Researcher: The surface in question is a patch of helix, strand and loop on General stress protein 18, covered by a nanobody.

The target sequence is: MTENANQNAPLTGKTVAFLATNGVEQVELTSPWEAVIAAGATPVLVSPESGTITAMQSDWDHGESFDVNTTVKDAKAEDFDGLVMPGGTLNADAMRVNKDAQAFVRAFFEQHKPVAAICHAPWTLIEAGVVEGRRLTSYPSLKTDLKNAGAQWVDEEVVVDNGLTTSRSPDDLDAFNAKVVEELSEGKHEDQTA

The starting nanobody is: QVQLVESGGGSVQAGGSLRLSCAASGYTIAIHVMGWFRQAPGKEREGVAALRTRSGSTYYADSVKGRFTVSLDNAKNTVYLQMNSLKPEDTALYYCAASVYLYVISDDENYYNYWGQGTQVTVSA

Structure prediction before any mutation:
């Protein structure tokens, strides 16, 4: 029988990295951020940028600007219990070619830690080389990219594969957030590998 | 994960000044906002001043504008409240608070995740 998590604060004492840069889809950052706070965790904004990042809303409208807690170059996966990667087309496109981001992401897989990615964020998972053989989803426009990278792409609002949680778009955030909290409370997954 | 320790409270006559300090320790990299609340005897706790730790944006309650100044020494992870022109109605237990919320600077205590134990300020007529 699986031991039940504390329903009020199942993530007490946990620290969660959120990897994002300019162009992040605002609600895909703020919604899971608030969900992990509500569950007792401490979120941290990790970015290639050192000052602030500006979010987008539906890829066309500027959203809020957010203060970066630490740069991805300075961040160490060892200091976090899990990783959340919001989408946004501009964010994901810039992120996927950042070598420090690729290494940071890959380290969570090597350490068997929960990773969650939504929307276009799986572009960075492709570049980090961690999707082959994985069952996952994404924003639909990434389907062929992910299949060509060796993933089993499925059209579901949330997919969990050995500590990797993925979802498609803001409409999926309720399901995404619930699984993010659940996977973080379970902790490491030995089959979560690079 | 974050601990907050206030200091600098005490007694002063009306018209005087005090400077409160709040030292943050532990996982302070996660903090986005630091602020001050106060609770007078028999009253609800109320927001006094707050600041976003990286951008420097500030908030002040109307009752303290022009008299109180909040500031931050990033190197020491210490927020200050300079209280000038003190009045008897400023008498209260003053709490330091910290928030990990991304974009909210607020007088609503529900947006603050960590709290100090408080330091007493007493202003005599």
């Amino acid at each position: 029988m699986t031991e039940n998590a504390n329903q009020n604060a199942p993530l007490t004492g946990k620290t969660v990295a959120f990897l994002a840069t300019n162009g992040v889809e605002q609600v895909e950052l703020t919604s899971p951020w608030e969900a992990v706070i509500a569950a007792g965790a401490t979120p941290v904004l990790v970015s290639p940028e050192s000052g602030t990042i500006t979010a987008m809303q539906s890829d066309w409208d500027h959203g809020e600007s957010f203060d970066v807690n630490t740069t991805v170059k300075d961040a160490k996966a060892e200091d976090f219990d899990g990783l959340v990667m919001p989408g946004g087309t501009l964010n994901a496109d810039a992120m996927r070619v950042n070598k420090d981001a690729q290494a940071f992401v890959r380290a969570f897989f090597e350490q068997h830690k929960p990773v969650a990615a939504i929307c276009h964020a799986p572009w960075t998972l492709i570049e980090a080389g961690v999707v082959e053989g994985r069952r996952l989803t994404s924003y639909p426009s990434l389907k062929t990219d992910l299949k060509n990278a060796g993933a089993q792409w499925v059209d579901e609002e949330v997919v969990v594969d050995n500590g990797l949680t993925t979802s498609r778009s803001p409409d999926d955030l309720d399901a995404f957030n619930a699984k993010v909290v659940e996977e973080l409370s379970e902790g490491k997954h030995e089959d979560q590998t690079a | 994960q974050v601990q907050l320790v206030e200091s600098g409270g005490g007694s002063v006559q009306a018209g005087g000044s005090l400077r409160l300090s709040c030292a943050a320790s532990g996982y302070t990299i996660a903090i986005h906002v630091m602020g001050w609340f106060r609770q007078a005897p028999g009253k609800e706790r109320e927001g006094v001043a707050a600041l976003r730790t990286r951008s420097g944006s500030t908030y002040y309650a109307d009752s303290v504008k022009g008299r109180f100044t909040v500031s931050l020494d990033n190197a020491k992870n210490t927020v200050y409240l300079q209280m000038n022109s003190l009045k008897p109605e400023d008498t209260a237990l003053y709490y330091c608070a910290a928030s990990v919320y991304l974009y909210v600077i607020s007088d609503d205590e529900n947006y603050y995740n960590y709290w100090g134990q408080g330091t007493q300020v007493t202003v005599s007529a």

How do they meet?

Modeller: CDR1 lies against target T42, V44 and N69, CDR2 faces target D67, and CDR3 covers the helix carrying target W33, E34 and I37. Numbering is sequential along each chain, without an antibody scheme. Every structure and effect here comes from computational prediction, not measurement. Each mutant is built on and compared with the baseline, the best design so far.

Researcher: Does Y101L tend to improve or spoil binding?

Modeller: It tends to spoil predicted binding. In CDR3, the tyrosine rests against target E34 and I37, while leucine keeps only I37, suggesting that it covers less of the helix.

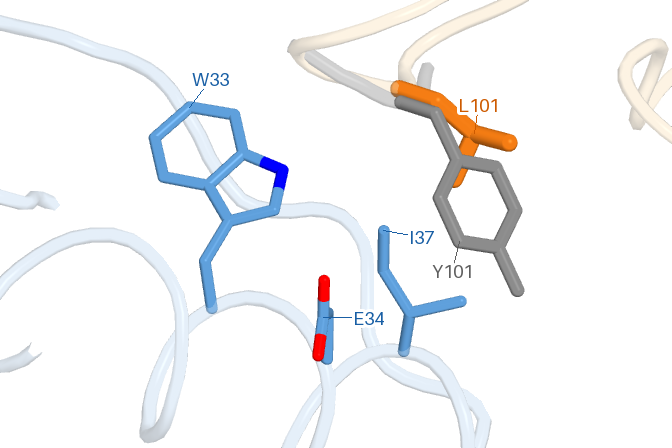
Y101L beside target W33, E34 and I37, with the old side chain gray, the new one orange and target residues blue. The close-ups each come from a single predicted structure, whose polar contacts are dashed; the description keeps to bonds found in a majority of the models.

Researcher: Compared with the baseline, does Y101R with Y103E bind better?

Modeller: Yes, predicted binding improves, and this becomes the baseline. R101 forms a salt bridge with target E34, replacing the tyrosine's packing. Binder position 103 loses its hydrogen bond to E34 and its contact with target T30 but keeps F66, while binder L102 picks up T30. Charge pairing plausibly helps, though neither mutation is tested alone.

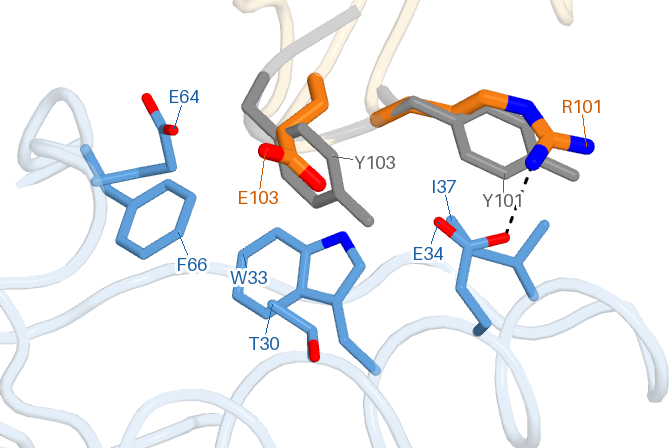
Y101R and Y103E with target T30, E34, I37 and F66.

Researcher: True or false: A30E with E103I strengthens binding.

Modeller: False; predicted binding gets far weaker, with no reliable placement of the nanobody. In the baseline, CDR1's A30 grazes target T42, P43, V44 and N69, and E103 rests on target F66. Glutamate may crowd the alanine's site, but either mutation could be responsible.

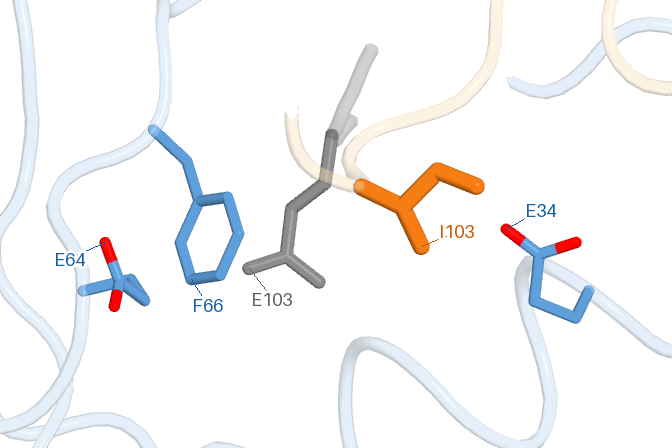
E103I near target E34, E64 and F66.

Researcher: Should A30L be considered a gain-of-binding mutant?

Modeller: No, it is predicted to lose binding heavily, and its position on the target is uncertain. Alanine's light contact with target T42, P43, V44 and N69 probably marks a gap too narrow for leucine.

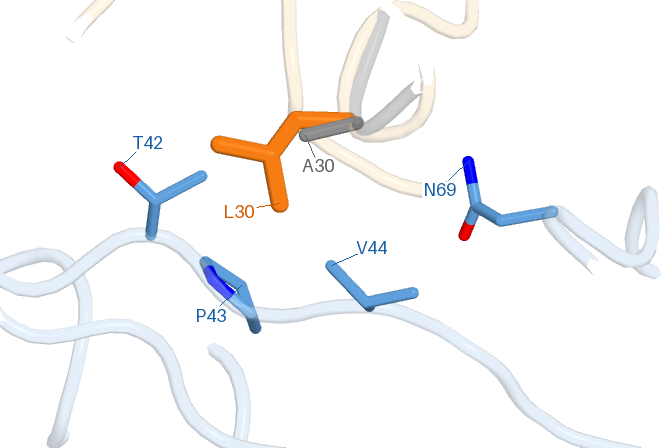
A30L laid onto the baseline pose, beside target T42, P43, V44 and N69.

Researcher: Quick check on R52D: gain, loss, or wash?

Modeller: A large predicted loss, with no dependable complex. In CDR2, R52 forms a salt bridge with target D67. Aspartate is shorter and negative, so it likely replaces attraction with repulsion.

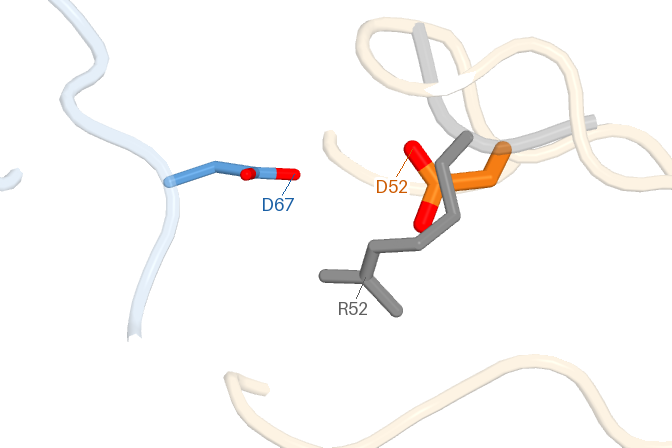
R52D opposite target D67.

Researcher: Do A30G, H32N and E103S together improve or spoil binding?

Modeller: They are predicted to spoil it. G30 no longer brushes target V44, and CDR1's N32 keeps the hydrogen bond to target N69 but loses histidine's packing against D67. S103 leaves target F66 to touch D67 and bond to its backbone, while binder Y114 loses its hydrogen bond to target T42. The losses apparently outweigh the new contacts.

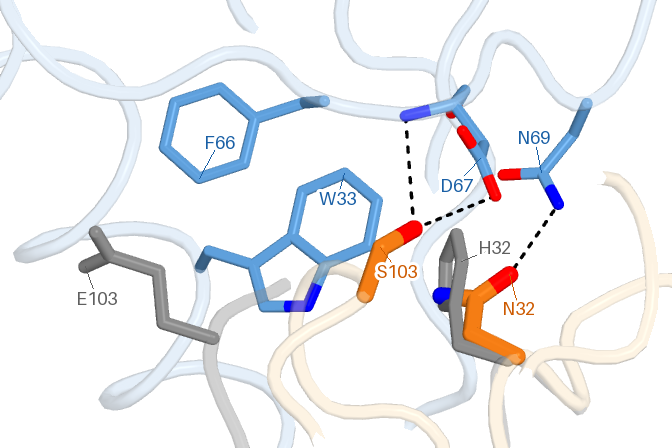
E103S and H32N near target F66, D67 and N69, with the old binder laid onto the new pose.

Researcher: Does A30S bind better than the baseline?

Modeller: No, predicted binding is on a par, so alanine stays. Serine skims the same target residues, consistent with a site that accepts a small side chain.

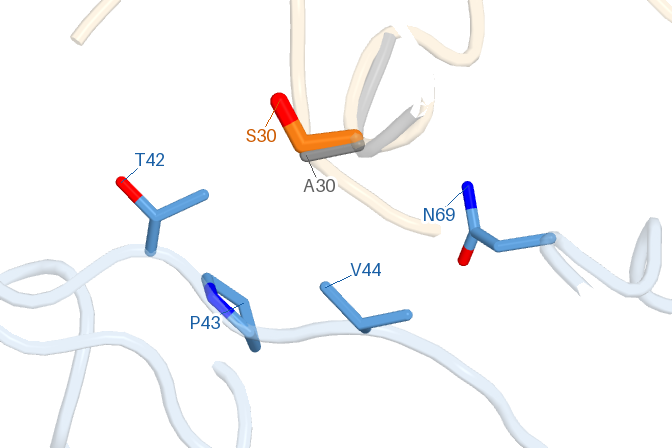
A30S beside target T42, P43, V44 and N69.

Researcher: True or false: A30G, H32N and R101Y together strengthen binding.

Modeller: False; modelled binding gets much weaker. G30 slips away from target T42, and N32 again keeps only the bond to target N69. Y101 lies against target I37, giving up the E34 salt bridge. The steeper fall than with A30G, H32N and E103S may reflect that bridge, but the two mutants also differ at position 103.

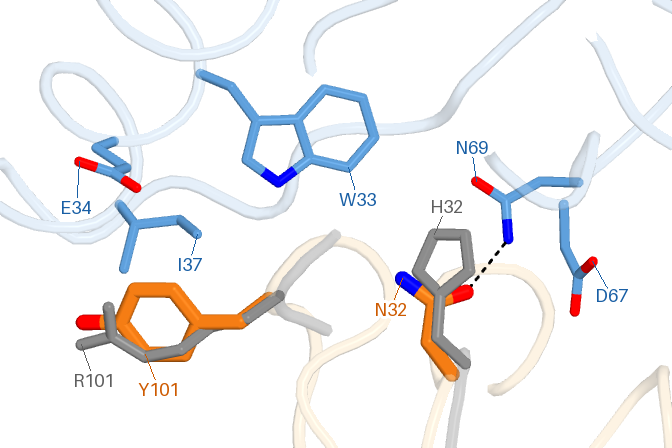
R101Y and H32N with target E34, I37, D67 and N69.

Researcher: Is the combination of Y27R, A30L and N113S a gain-of-binding mutant?

Modeller: No, predicted binding drops sharply, leaving no trustworthy pose. In the baseline, CDR1's Y27 lies across target T15, T42 and V44, and CDR3's N113 just reaches target I37. A30L alone gives a large loss, so this says little about the other mutations.

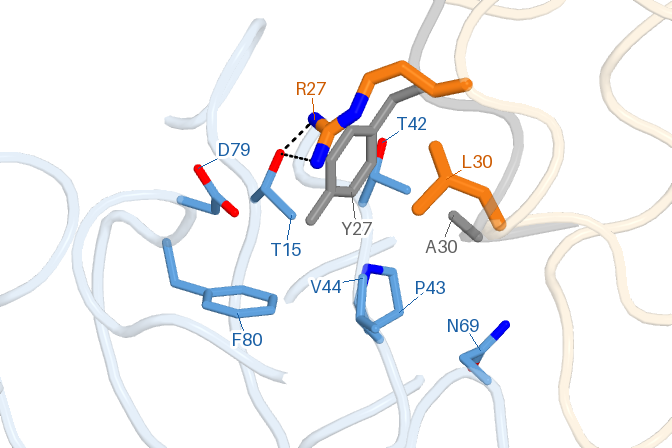
Y27R and A30L near target T15, T42, V44 and N69.

Researcher: And N113W: gain, loss, or wash?

Modeller: A predicted loss. Tryptophan turns a glancing contact with target I37 into packing, but binder L102 loses target T30. The bulky ring may shift CDR3, gaining one contact at another's expense.

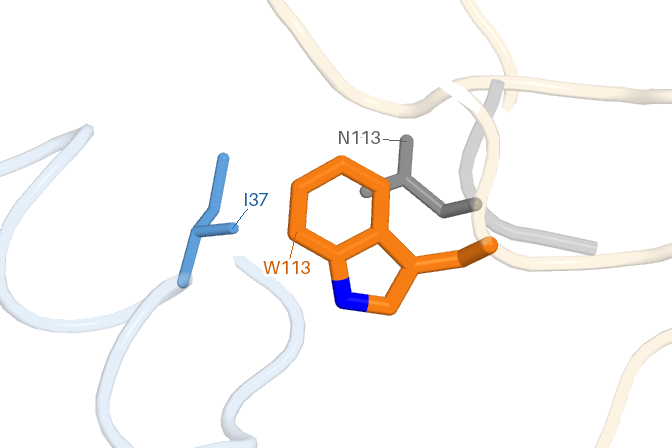
N113W beside target I37.

Researcher: Does I29V with R52I tend to improve or spoil binding?

Modeller: It spoils predicted binding badly, and no clear arrangement emerges. CDR1's I29 normally touches target T70 and hydrogen-bonds through its backbone to N69. Valine shortens that side chain, while isoleucine at 52 cannot form the salt bridge with target D67. Both could contribute.

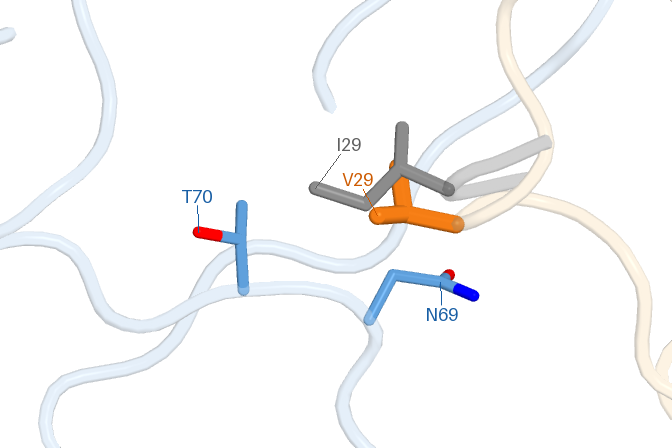
I29V beside target N69 and T70.

Researcher: Against the baseline, does L102P improve binding?

Modeller: No, computed binding declines steeply, without a reliable pose. Leucine nestles among target L29, T30, W33 and F66, a largely hydrophobic patch. Proline probably fills it poorly and may distort the CDR3 backbone.

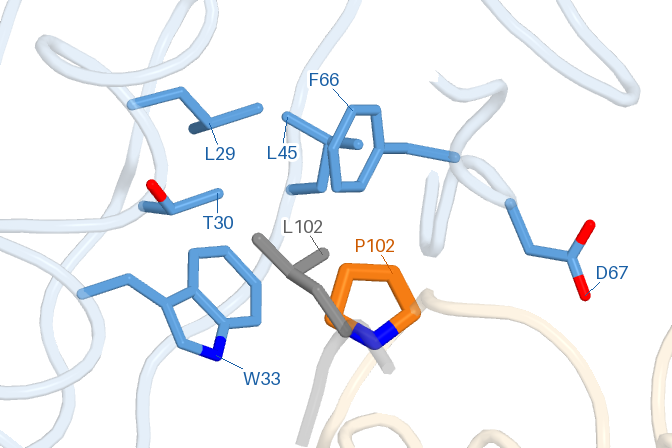
L102P among target L29, T30, W33 and F66.

Researcher: True or false: H32Q strengthens binding.

Modeller: True, predicted binding improves, and Q32 joins the baseline. It keeps the hydrogen bond to target N69 and trades packing against D67 for a bond to its backbone, although binder Y114 loses its bond to target T42. Glutamine's length and flexibility may allow a link that histidine and the shorter asparagine miss.

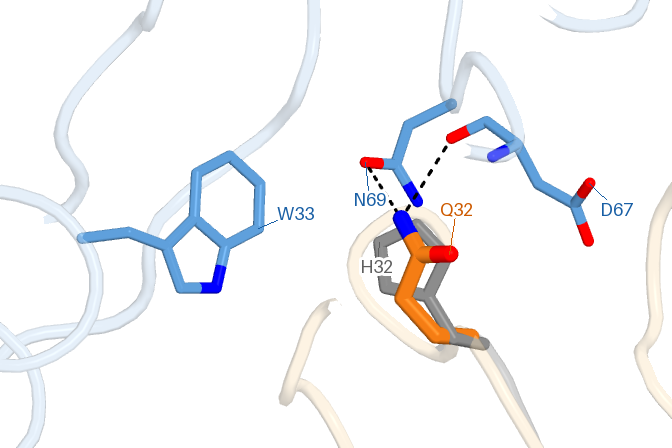
H32Q with target W33, D67 and N69.

Researcher: Do Y27H, R101G and L102F make a gain-of-binding mutant?

Modeller: No, they bring a large predicted loss, and the new contacts are uncertain. Binder Y27's packing on the target strands, R101's bridge to target E34 and L102's hydrophobic fit are all at stake, so no single mutation can take the blame.

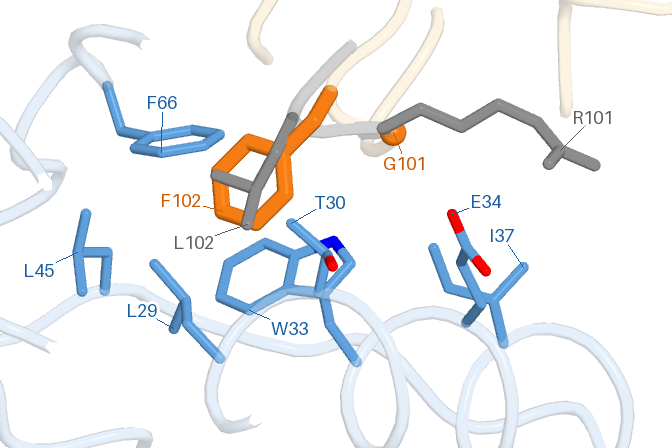
L102F and R101G near target L29, W33, E34 and F66.

Researcher: S55R, V100I and S106Y together: gain, loss, or wash?

Modeller: A predicted gain, and all three carry forward. Where CDR2's serine hardly reaches target D67, R55 packs against it, forms a salt bridge and bonds to the backbone of target S65. In CDR3, I100 keeps its backbone hydrogen bond to target W33 and its packing on I37, and adds T42. Position 106 has no steady target contact before or after. The contacts point to R55 and I100, though neither is isolated.

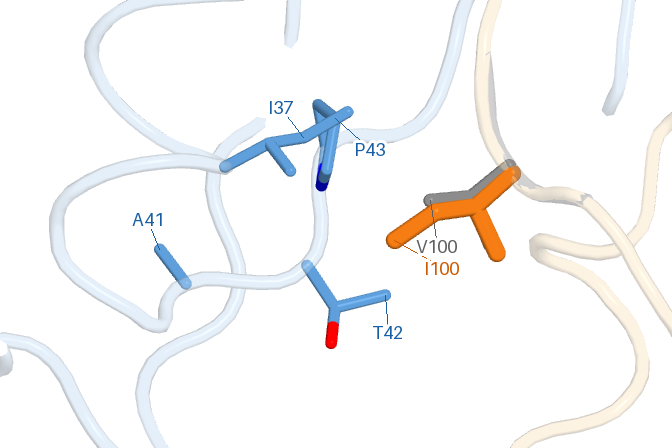
V100I beside target I37, A41, T42 and P43.

Researcher: Do Y27F, I31L and R101N tend to improve or spoil binding?

Modeller: They seem to do neither in the prediction, so the baseline stands. F27 preserves the packing on target T15, T42 and V44, and CDR1's L31 turns a faint contact with target N69 into a backbone hydrogen bond. N101 gives up the bridge to target E34, merely brushing W33 and I37, and binder R55 loses its bond to target S65. Gains and losses may cancel.

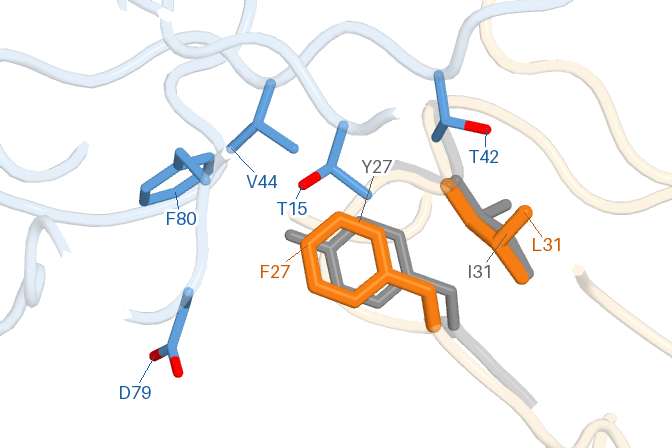
Y27F and I31L, shown with target T15, T42 and V44.

Researcher: Does I29V with I31E bind better than the baseline?

Modeller: No, predicted binding declines greatly, with no settled placement. Valine may weaken the packing on target T70, and glutamate puts a charge where isoleucine grazes target N69. Both mutants containing I29V fare badly, but it never appears alone.

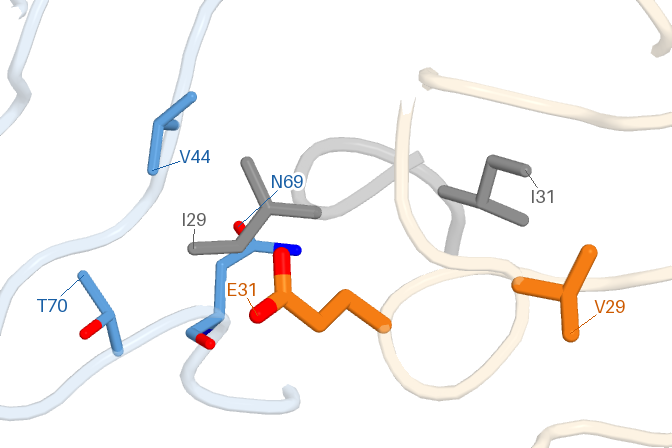
I29V and I31E laid onto the baseline pose, near target V44, N69 and T70.

Researcher: Which design comes out best overall?

Modeller: The one carrying H32Q, S55R, V100I, Y101R, Y103E and S106Y. It is predicted to bind far better than the start, with a confidently modelled interface.

Its sequence is: QVQLVESGGGSVQAGGSLRLSCAASGYTIAIQVMGWFRQAPGKEREGVAALRTRRGSTYYADSVKGRFTVSLDNAKNTVYLQMNSLKPEDTALYYCAASIRLEVIYDDENYYNYWGQGTQVTVSA

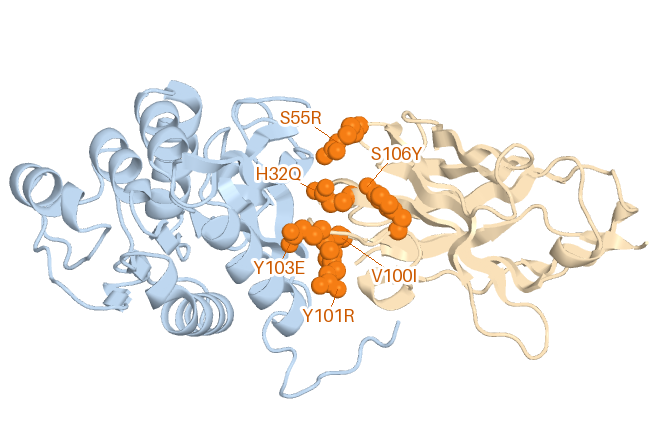
The final complex, with the target pale blue, the binder pale orange and side chains that differ from the start as orange spheres.

Researcher: So what does this target want from a binder?

Modeller: The predictions favor positive charge facing its acidic residues: binder R52 and R55 at target D67, and R101 at target E34, although asparagine at 101 is tolerated alongside other mutations. They also favor glutamine at binder position 32, linking target N69 to the D67 backbone.

For packing, they favor leucine at 102 in the patch around target W33 and F66, an aromatic ring at 27 over target T15, T42 and V44, and isoleucines at 29 and 100 against target T70 and I37 respectively. Binder position 30 does best small, as alanine or serine.

The things to avoid on the binder, by these predictions, are bulk at 30, negative charge at 52, leucine at 101, proline at 102 and tryptophan at 113.